Substitutions in a minibinder against ribosomal protein bS18 alanine N-acetyltransferase

The starting design was a 72-residue minibinder that lay across the ribosomal protein bS18 alanine N-acetyltransferase from Acidobacteriota, using a strand, a loop and a helix.

Target: MLAIEQASFTNPWTRDMYLAELENRGVSYCFLARNDAGRVVGFCSFWRILDELHINNLAVLPEHRRTGVGSALLAHVLKEGERLGAHRATLEVRRSNDAARLLYERFGFSVRGVRQAYYTGPVEDALVLWREGLTAAAGS

Starting design: SIDFIEVDLSKYIKKFKRAIDAEELKKQSEAFIEALKKYDLSEEDIEDVRRLFDAMVEEFRLMEELGKFKRQ

Backbone model:
């Protein structure tokens, strides 16, 4: 029996209901990123809920990673969040996704919690990251 | 010199976050591509977005495979 995993996976039904409620109460935003050559190379999506910015997706074409696109997307999201009245930001990443975690940490996010067994396909914990204040740092 | 294009995919965004496997993510990405055709985007823009979503699906598939073998 996986009693520890079930206890750590506090209640997947309740978690899904909580996430659905957040999604329904927020105003959703989605941006495509186009580079100097006129090609779409990235995508981001986020909610603004009360004074919080919730970053849902941040994706960059693999061949354009480590060229500044991810940083530009994140800087744009934070700037838009500040314009929209958010004062802090949060997101989740797979525990194994070191590249994304390091990017967010460079932008002033810190790990504040863990949601056990949050992801599926495969099942994996999520790190919960927060940043206080949305004034964008130059070139971050 | 990154330009940002706002699109309204609000009814599709939560489905990406909730995908349970690569096949569902693929289906959701195809729905997003179809929804984008209603915007003033060129065929080249649409193809670029398709490539981005295909890369996301492929990475999901790789994560599924690694998860199957980590504890073998």
């Amino acid at each position: 029996m996986l009693a520890i995993e079930q206890a750590s996976f506090t209640n997947p039904w309740t978690r899904d209901m909580y996430l659905a409620e957040l999604e329904n109460r927020g105003v959703s935003y989605c941006f495509l990123a186009r580079n100097d050559a006129g090609r779409v190379v990235g995508f981001c999506s986020f909610w603004r809920i009360l004074d919080e910015l919730h970053i849902n997706n941040l994706a960059v074409l693999p061949e354009h990673r480590r060229t500044g696109v991810g940083s530009a997307l994140l800087a744009h999201v934070l700037k838009e969040g500040e314009r929209l009245g958010a004062h802090r930001a949060t997101l989740e990443v797979r525990r194994s996704n070191d590249a994304a975690r390091l990017l967010y940490e460079r932008f002033g996010f810190s790990v504040r919690g863990v949601r056990q067994a949050y992801y599926t396909g495969p099942v994996e914990d999520a790190l919960v990251l927060w940043r206080e204040g949305l004034t964008a740092a130059a070139g971050s | 010199s990154i330009d940002f294009i706002e699109v309204d995919l609000s009814k599709y965004i939560k489905k990406f976050k909730r995908a349970i496997d690569a096949e569902e993510l693929k289906k959701q990405s195809e729905a997003f591509i179809e929804a984008l055709k209603k915007y003033d985007l060129s065929e080249e823009d649409i193809e670029d977005v398709r490539r981005l979503f295909d890369a996301m699906v492929e990475e999901f598939r790789l994560m599924e495979e690694l998860g199957k073998f980590k504890r073998q």

The binder's N-terminal strand paired with target C30, L32 and R34, and its F4 rested against target A33, A72, L73 and H76. The following loop reached target S45, N56 and E92. The second helix placed L52 on target G42, F43, A59 and L61, flanked by salt bridges. All structures and effects described here were computed, and none was confirmed by experiment. Substitutions always refer to the binder, and each variant was compared with the current lead, initially the starting design.

I2P+V7Q+K38G had a strongly negative predicted effect. The pose shifted, with P2 moving to target G68 and V69, and Q7 pairing with target L32 where V7 had paired with C30. This suggested a slipped strand. Position 38 had no persistent contact in either form.

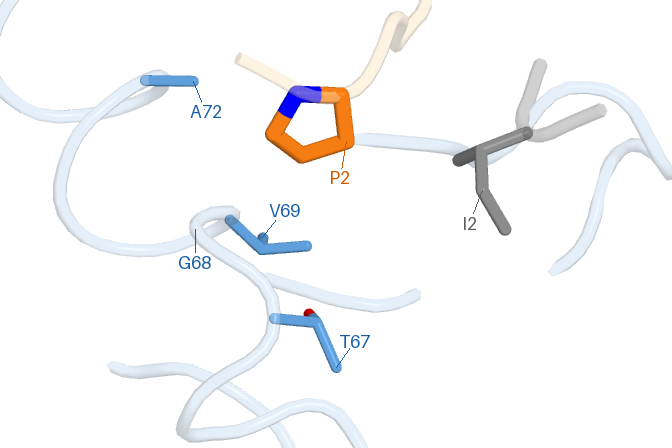
I2P, with the old binder overlaid on the new pose, shows the old side chain in gray, the new in orange and target T67, G68, V69 and A72 in blue. Here and below, any dashes link polar atoms that lie close in one sampled model; a bond that most other predictions lack is treated as absent in the text.

E6Y+F16L+D48Q underperformed badly in silico. Y6 added packing on target Y29, but L16 lost the phenylalanine's contact with target F43. Neutral Q48 gave up the salt bridge to target R39 and the hydrogen bond to the V40 backbone. Either loss could have contributed.

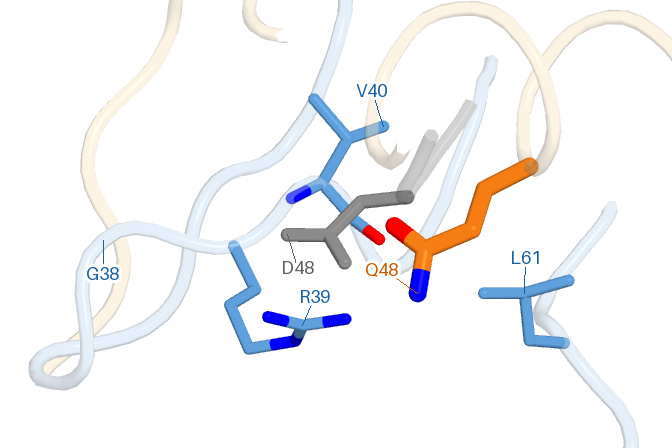
D48Q is shown with target R39, V40 and L61.

I2L+F4Q+E6A+M63F was predicted to destabilize the complex severely, and no reliable pose emerged. F4 had filled a largely nonpolar site on the target that polar glutamine would probably suit poorly. The other substitutions altered residues touching target A33, F31 and R94, so the cause was not isolated.

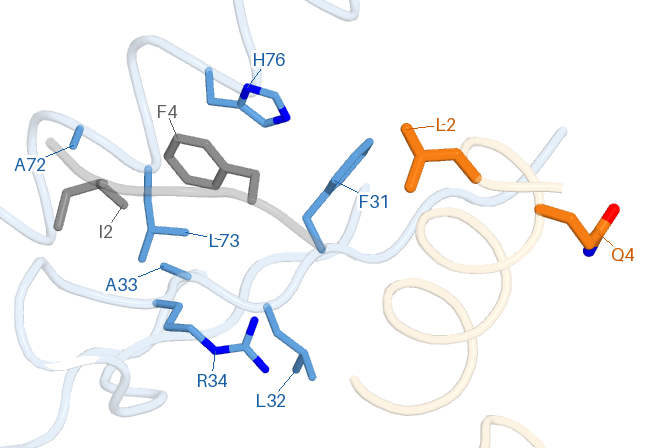
I2L and F4Q are overlaid on the earlier pose near target F31, A33, A72 and H76.

For I2V+I20H+L52S+M56I, the predicted effect was strongly negative, with the binder's placement uncertain. Small, polar serine probably could not cover the target surface around F43 and L61 as L52 had. M56 had also touched that patch, whereas I20 had only grazed target T120 and G121.

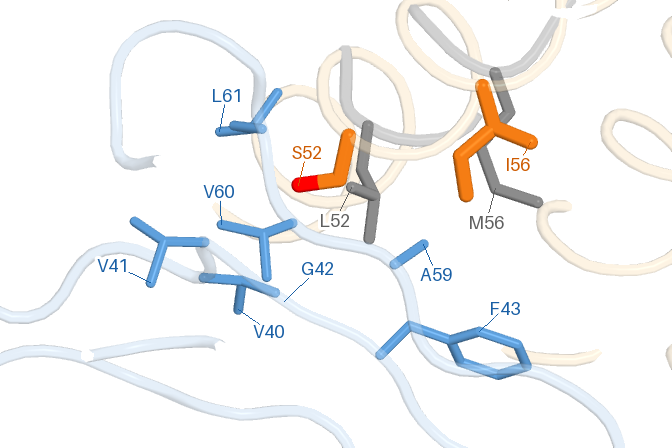
L52S and M56I are overlaid on the earlier pose near target F43, A59 and L61.

V7Q+S10A+I13M also fell far short in silico and gave no dependable pose. V7 had packed on target C30, I13 on S45, and S10 lightly on S28. Trading a strand-favoring valine for glutamine may have weakened the strand pairing, although V7Q was never tested alone.

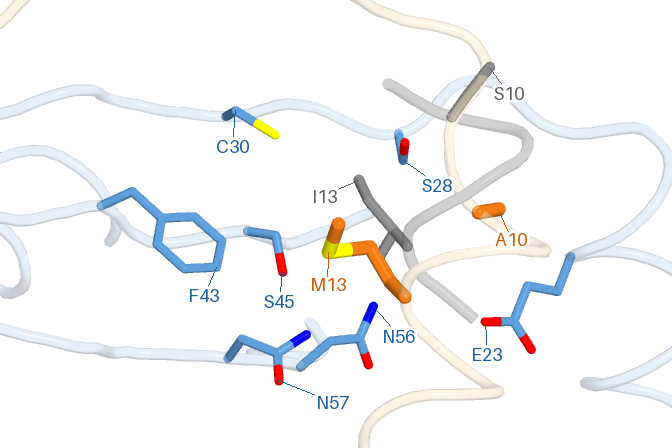
I13M and S10A are shown with target S28, C30, F43 and S45.

I2P+F4L+L52M+E64Q was predicted to destabilize the complex greatly. M52 kept the leucine's partners, but the smaller L4 lost target F31, A72 and L73, and P2 lost A33 and N35. Q64 slipped off target G121 as the pose shifted. The thinner packing along the strand was a plausible cause.

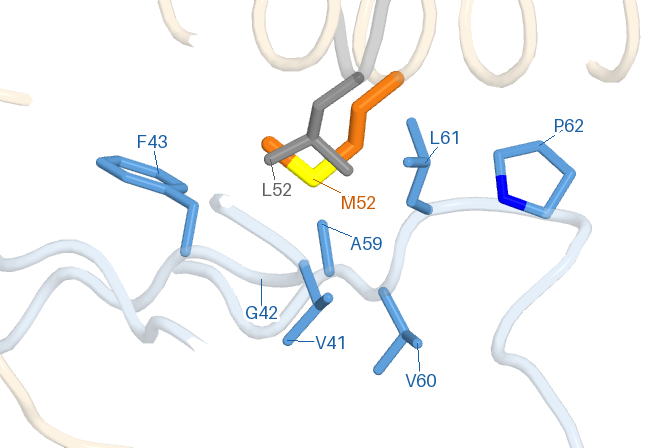
L52M is shown with target G42, F43, A59 and L61.

I2Q+D48W+V49Y+A55W strongly underperformed in silico, leaving the pose unresolved. The replaced helix residues had fitted against target R39, V40, L32 and P62. Large aromatic rings may have crowded that face, while the variant also removed the charge of D48 and the nonpolar side chain of I2.

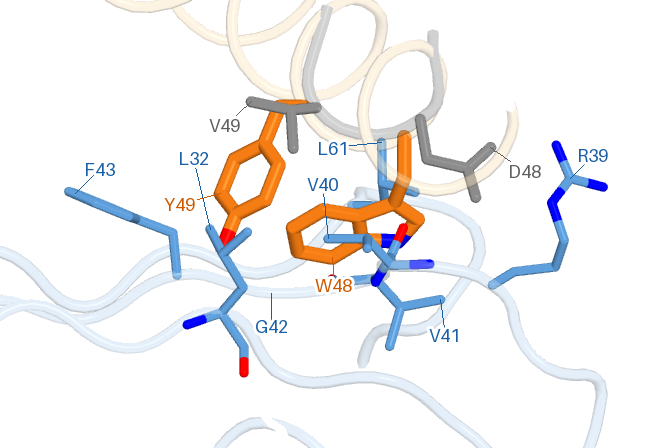
D48W and V49Y are overlaid on the earlier pose near target L32, R39, V40 and F43.

K17T+L52I+R71N outperformed the starting design in silico and became the current lead. I52 stayed on the nonpolar patch, gaining target V40 and V41 while leaving V60. T17 surrendered the lysine's bonds to target N56 and E92, and position 71 remained off the interface. The branched isoleucine may have fitted better, but its share of the gain was not isolated.

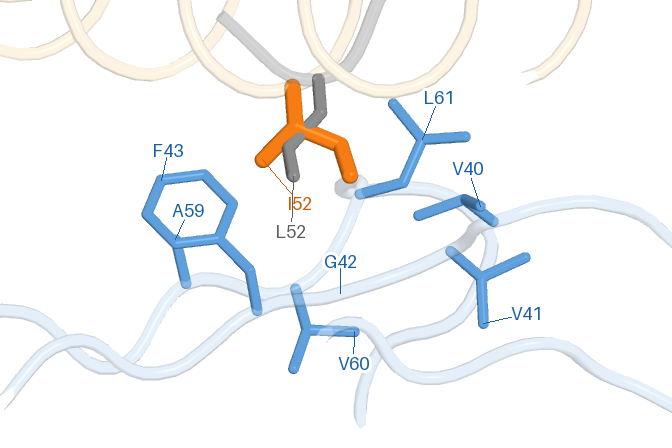
L52I is shown with target V40, V41, F43 and L61.

F69W had a neutral predicted effect and was not kept. Neither ring touched the target consistently, so the added bulk near the end of the second helix apparently had nothing to engage.

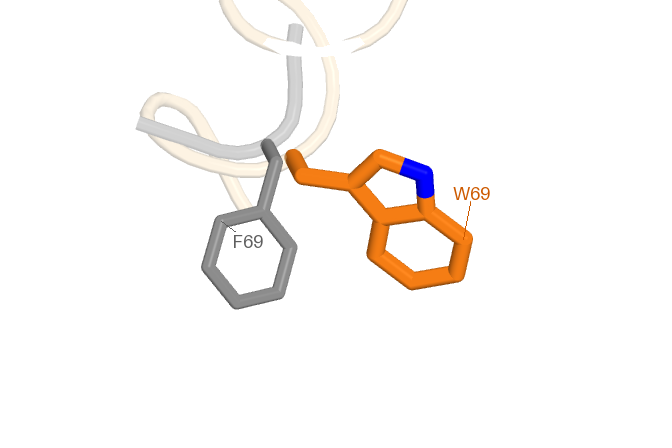
F69W is shown with no target residue close enough to draw.

K15V performed about as well as the current lead in silico and was set aside. This loop position still packed on target E23 and added a backbone hydrogen bond to it, suggesting that the lysine's charge mattered little here.

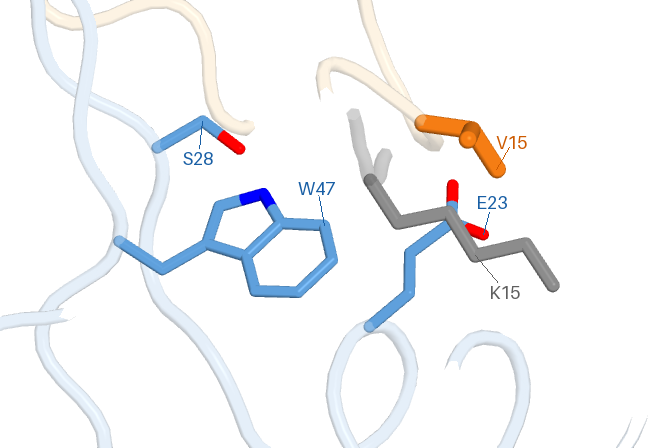
K15V is shown with target E23, S28 and W47.

F53Y left the predicted stability essentially unchanged and was not retained. Both rings packed on target F43, and the added hydroxyl found no partner. Binder R18 lost hydrogen bonds to the target backbone at I55 and E92, without an evident net cost.

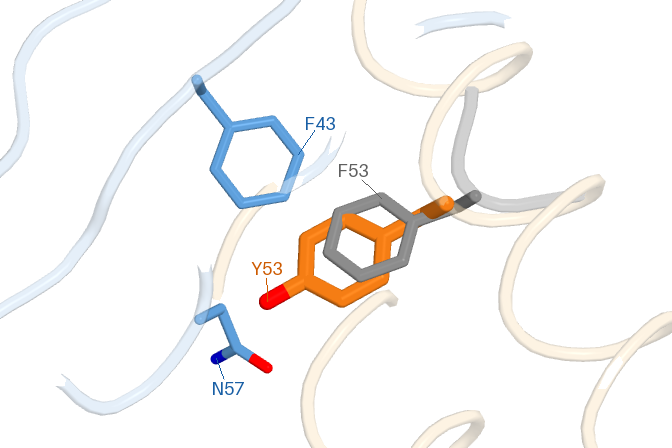
F53Y is shown with target F43 and N57.

D21N was predicted to stabilize the complex and became the current lead. The aspartate had only brushed target T120 and G121, whereas asparagine formed a hydrogen bond with T120. Its neutral amide can donate as well as accept such bonds, which may have suited this target loop. Elsewhere, binder S10 gained backbone pairing with target S28, and binder V49 reached target F43.

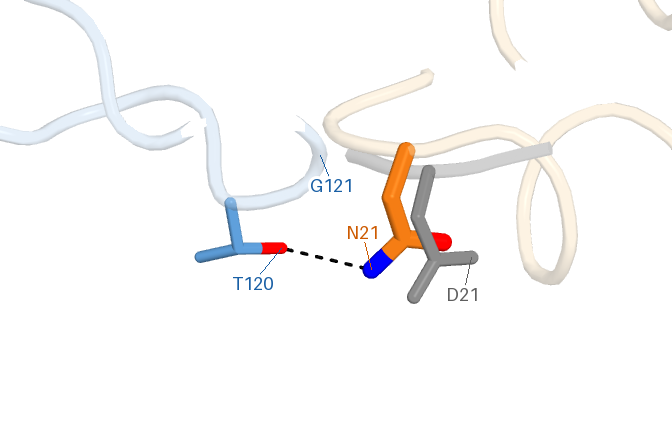
D21N is shown with target T120 and G121.

The predicted effect of F4I+D8W+K14Y was negative. I4 exchanged target A72 for F31, W8 added target L84 to its Y29 contact, and Y14 remained peripheral. Binder S10 lost its bonds to target S28, and binder E6 its salt bridge to R83. The new packing apparently did not offset those losses.

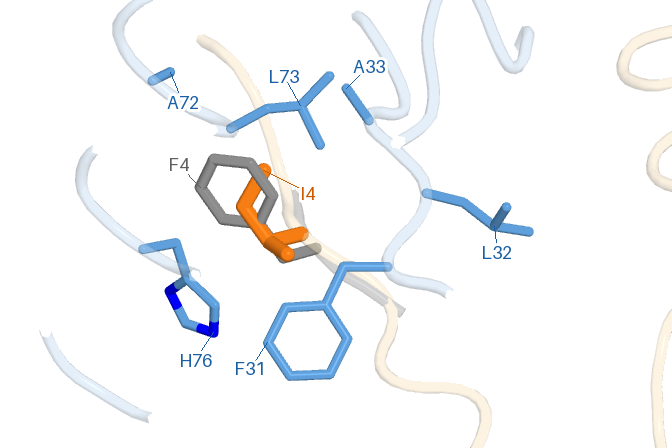
F4I is shown with target F31, A33, L73 and H76.

L9Q underperformed in silico. The leucine had packed on target S28 and paired with its backbone, whereas glutamine lay against V27 and Y29 without that pairing. Binder D8 also left target Y29, and binder E6 lost R83. Leucine therefore seemed to help position the junction between strand and loop.

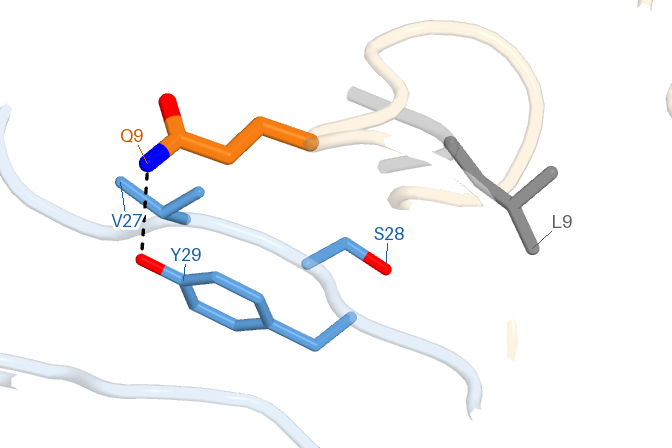
L9Q is shown with target V27, S28 and Y29, with the old binder overlaid on the new pose.

K14F made no appreciable difference in silico and was not carried forward. The lysine had only skimmed target G26 and S28, and the phenylalanine found no lasting partner, consistent with a side chain that contributed little to the interface.

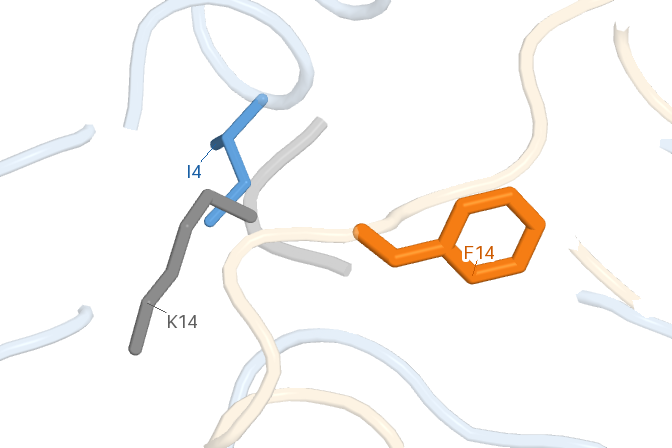
K14F is shown with target I4, with the old binder overlaid on the new pose.

I5Y+E44W+V49F was predicted to destabilize the complex substantially. Y5 added a hydrogen bond to target R34 and F49 reached V40, but W44 could not keep the glutamate's salt bridge to R39. Binder E6 also lost target R83. Lost charge pairing or crowding near target L32 may have outweighed the additions.

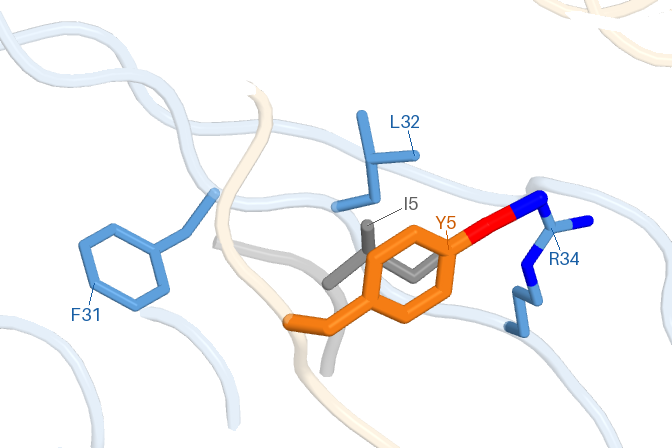
I5Y is shown with target F31, L32 and R34.

For K15E+D48T+R51Y, the predicted effect was negative. E15 left target W47, and T48 lost the bonds to target R39 and the V40 backbone. Y51 removed a like-charge approach to target R39 but also a salt bridge to E63. As with the earlier replacements of D48, the missing carboxylate was a possible cause.

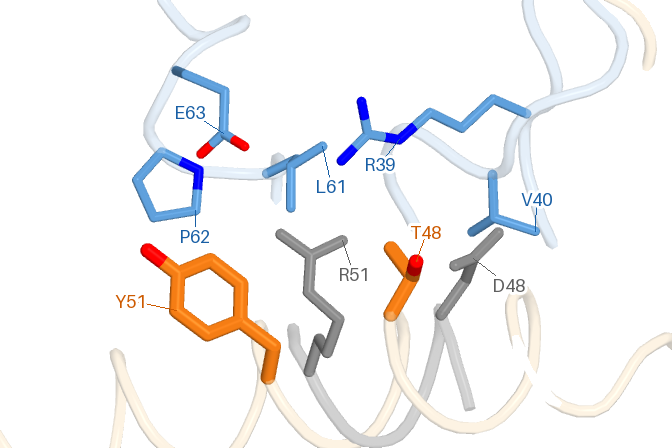
R51Y and D48T are shown with target R39, V40, L61 and E63.

F4L+K14E+E59D+F60Q underperformed by a wide margin in silico. D59 preserved the salt bridge to target R65, Q60 bonded to the G121 backbone, and E14 stayed marginal. L4, however, lost target A72 and L73 while gaining F31, and the pose shifted. Leucine again appeared to fill this site less well than phenylalanine.

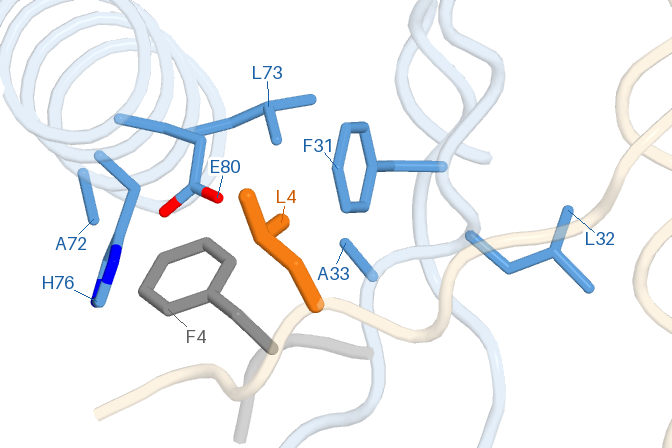
F4L is shown with target F31, A33, A72, L73 and H76.

A19P+I20R+M63H+E64D was predicted to stabilize the complex and became the current lead. H63 kept the methionine's packing on target R94, added P122 and hydrogen-bonded to E124. R20 and D64 retained their predecessors' contacts with target Y118, T120 and G121. P19 made only light contact but may have stiffened the loop, where binder R18 gained a backbone bond to target Y118. The individual contributions were not separated.

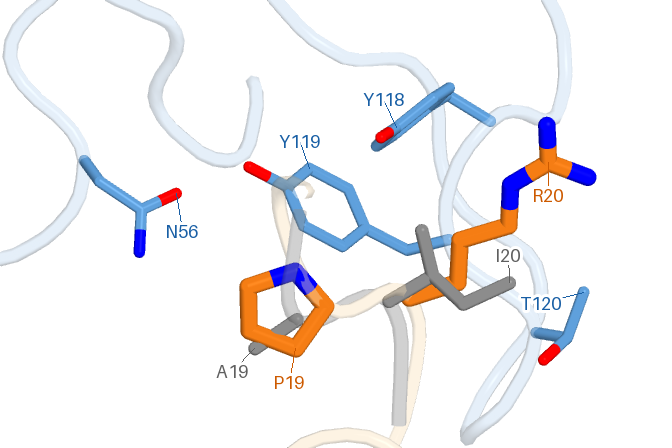
I20R and A19P are shown with target N56, Y118, Y119 and T120.

This variant was the best overall, combining K17T, A19P, I20R, D21N, L52I, M63H, E64D and R71N. It far outperformed the starting design in silico, and its interface was predicted with confidence.

Final design: SIDFIEVDLSKYIKKFTRPRNAEELKKQSEAFIEALKKYDLSEEDIEDVRRIFDAMVEEFRLHDELGKFKNQ

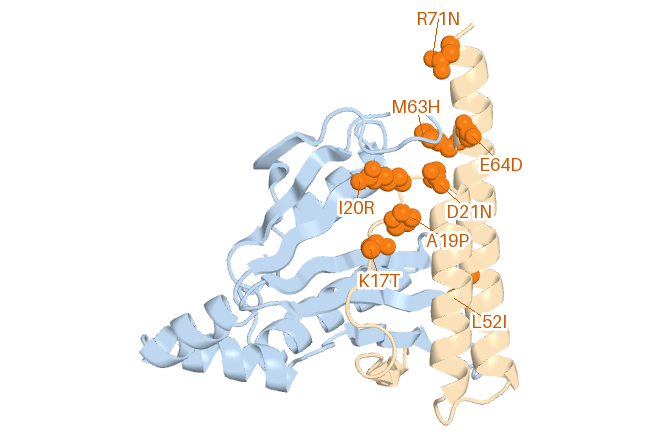
The whole final complex is shown with the target in pale blue, the binder in pale orange and the substituted side chains as orange spheres.

The predictions favored a binder strand paired with target C30, L32 and R34, with phenylalanine at binder position 4 against target A72, L73 and H76, and leucine at position 9 beside target S28. In the loop, binder F16 lay against target S45, F46 and W47, while binder R18 paired with target E92. A neutral amide at position 21, bonded to target T120, was the only gain traced to a single substitution.

On the helix, the predictions favored isoleucine at binder position 52 over the target's F43 patch, an aromatic ring at 53, and acidic residues at 44, 45, 48 and 59 facing target R39, R34 and R65. Histidine at 63 suited the surface near target E124, although most of these preferences came from combined substitutions or retained contacts. Binder positions 14, 15 and 69 tolerated the single substitutions tried. The predictions argued against variants that disturbed the strand pairing, replaced F4, put a small polar residue at 52, removed the acids facing target R39, or packed bulky rings around position 49.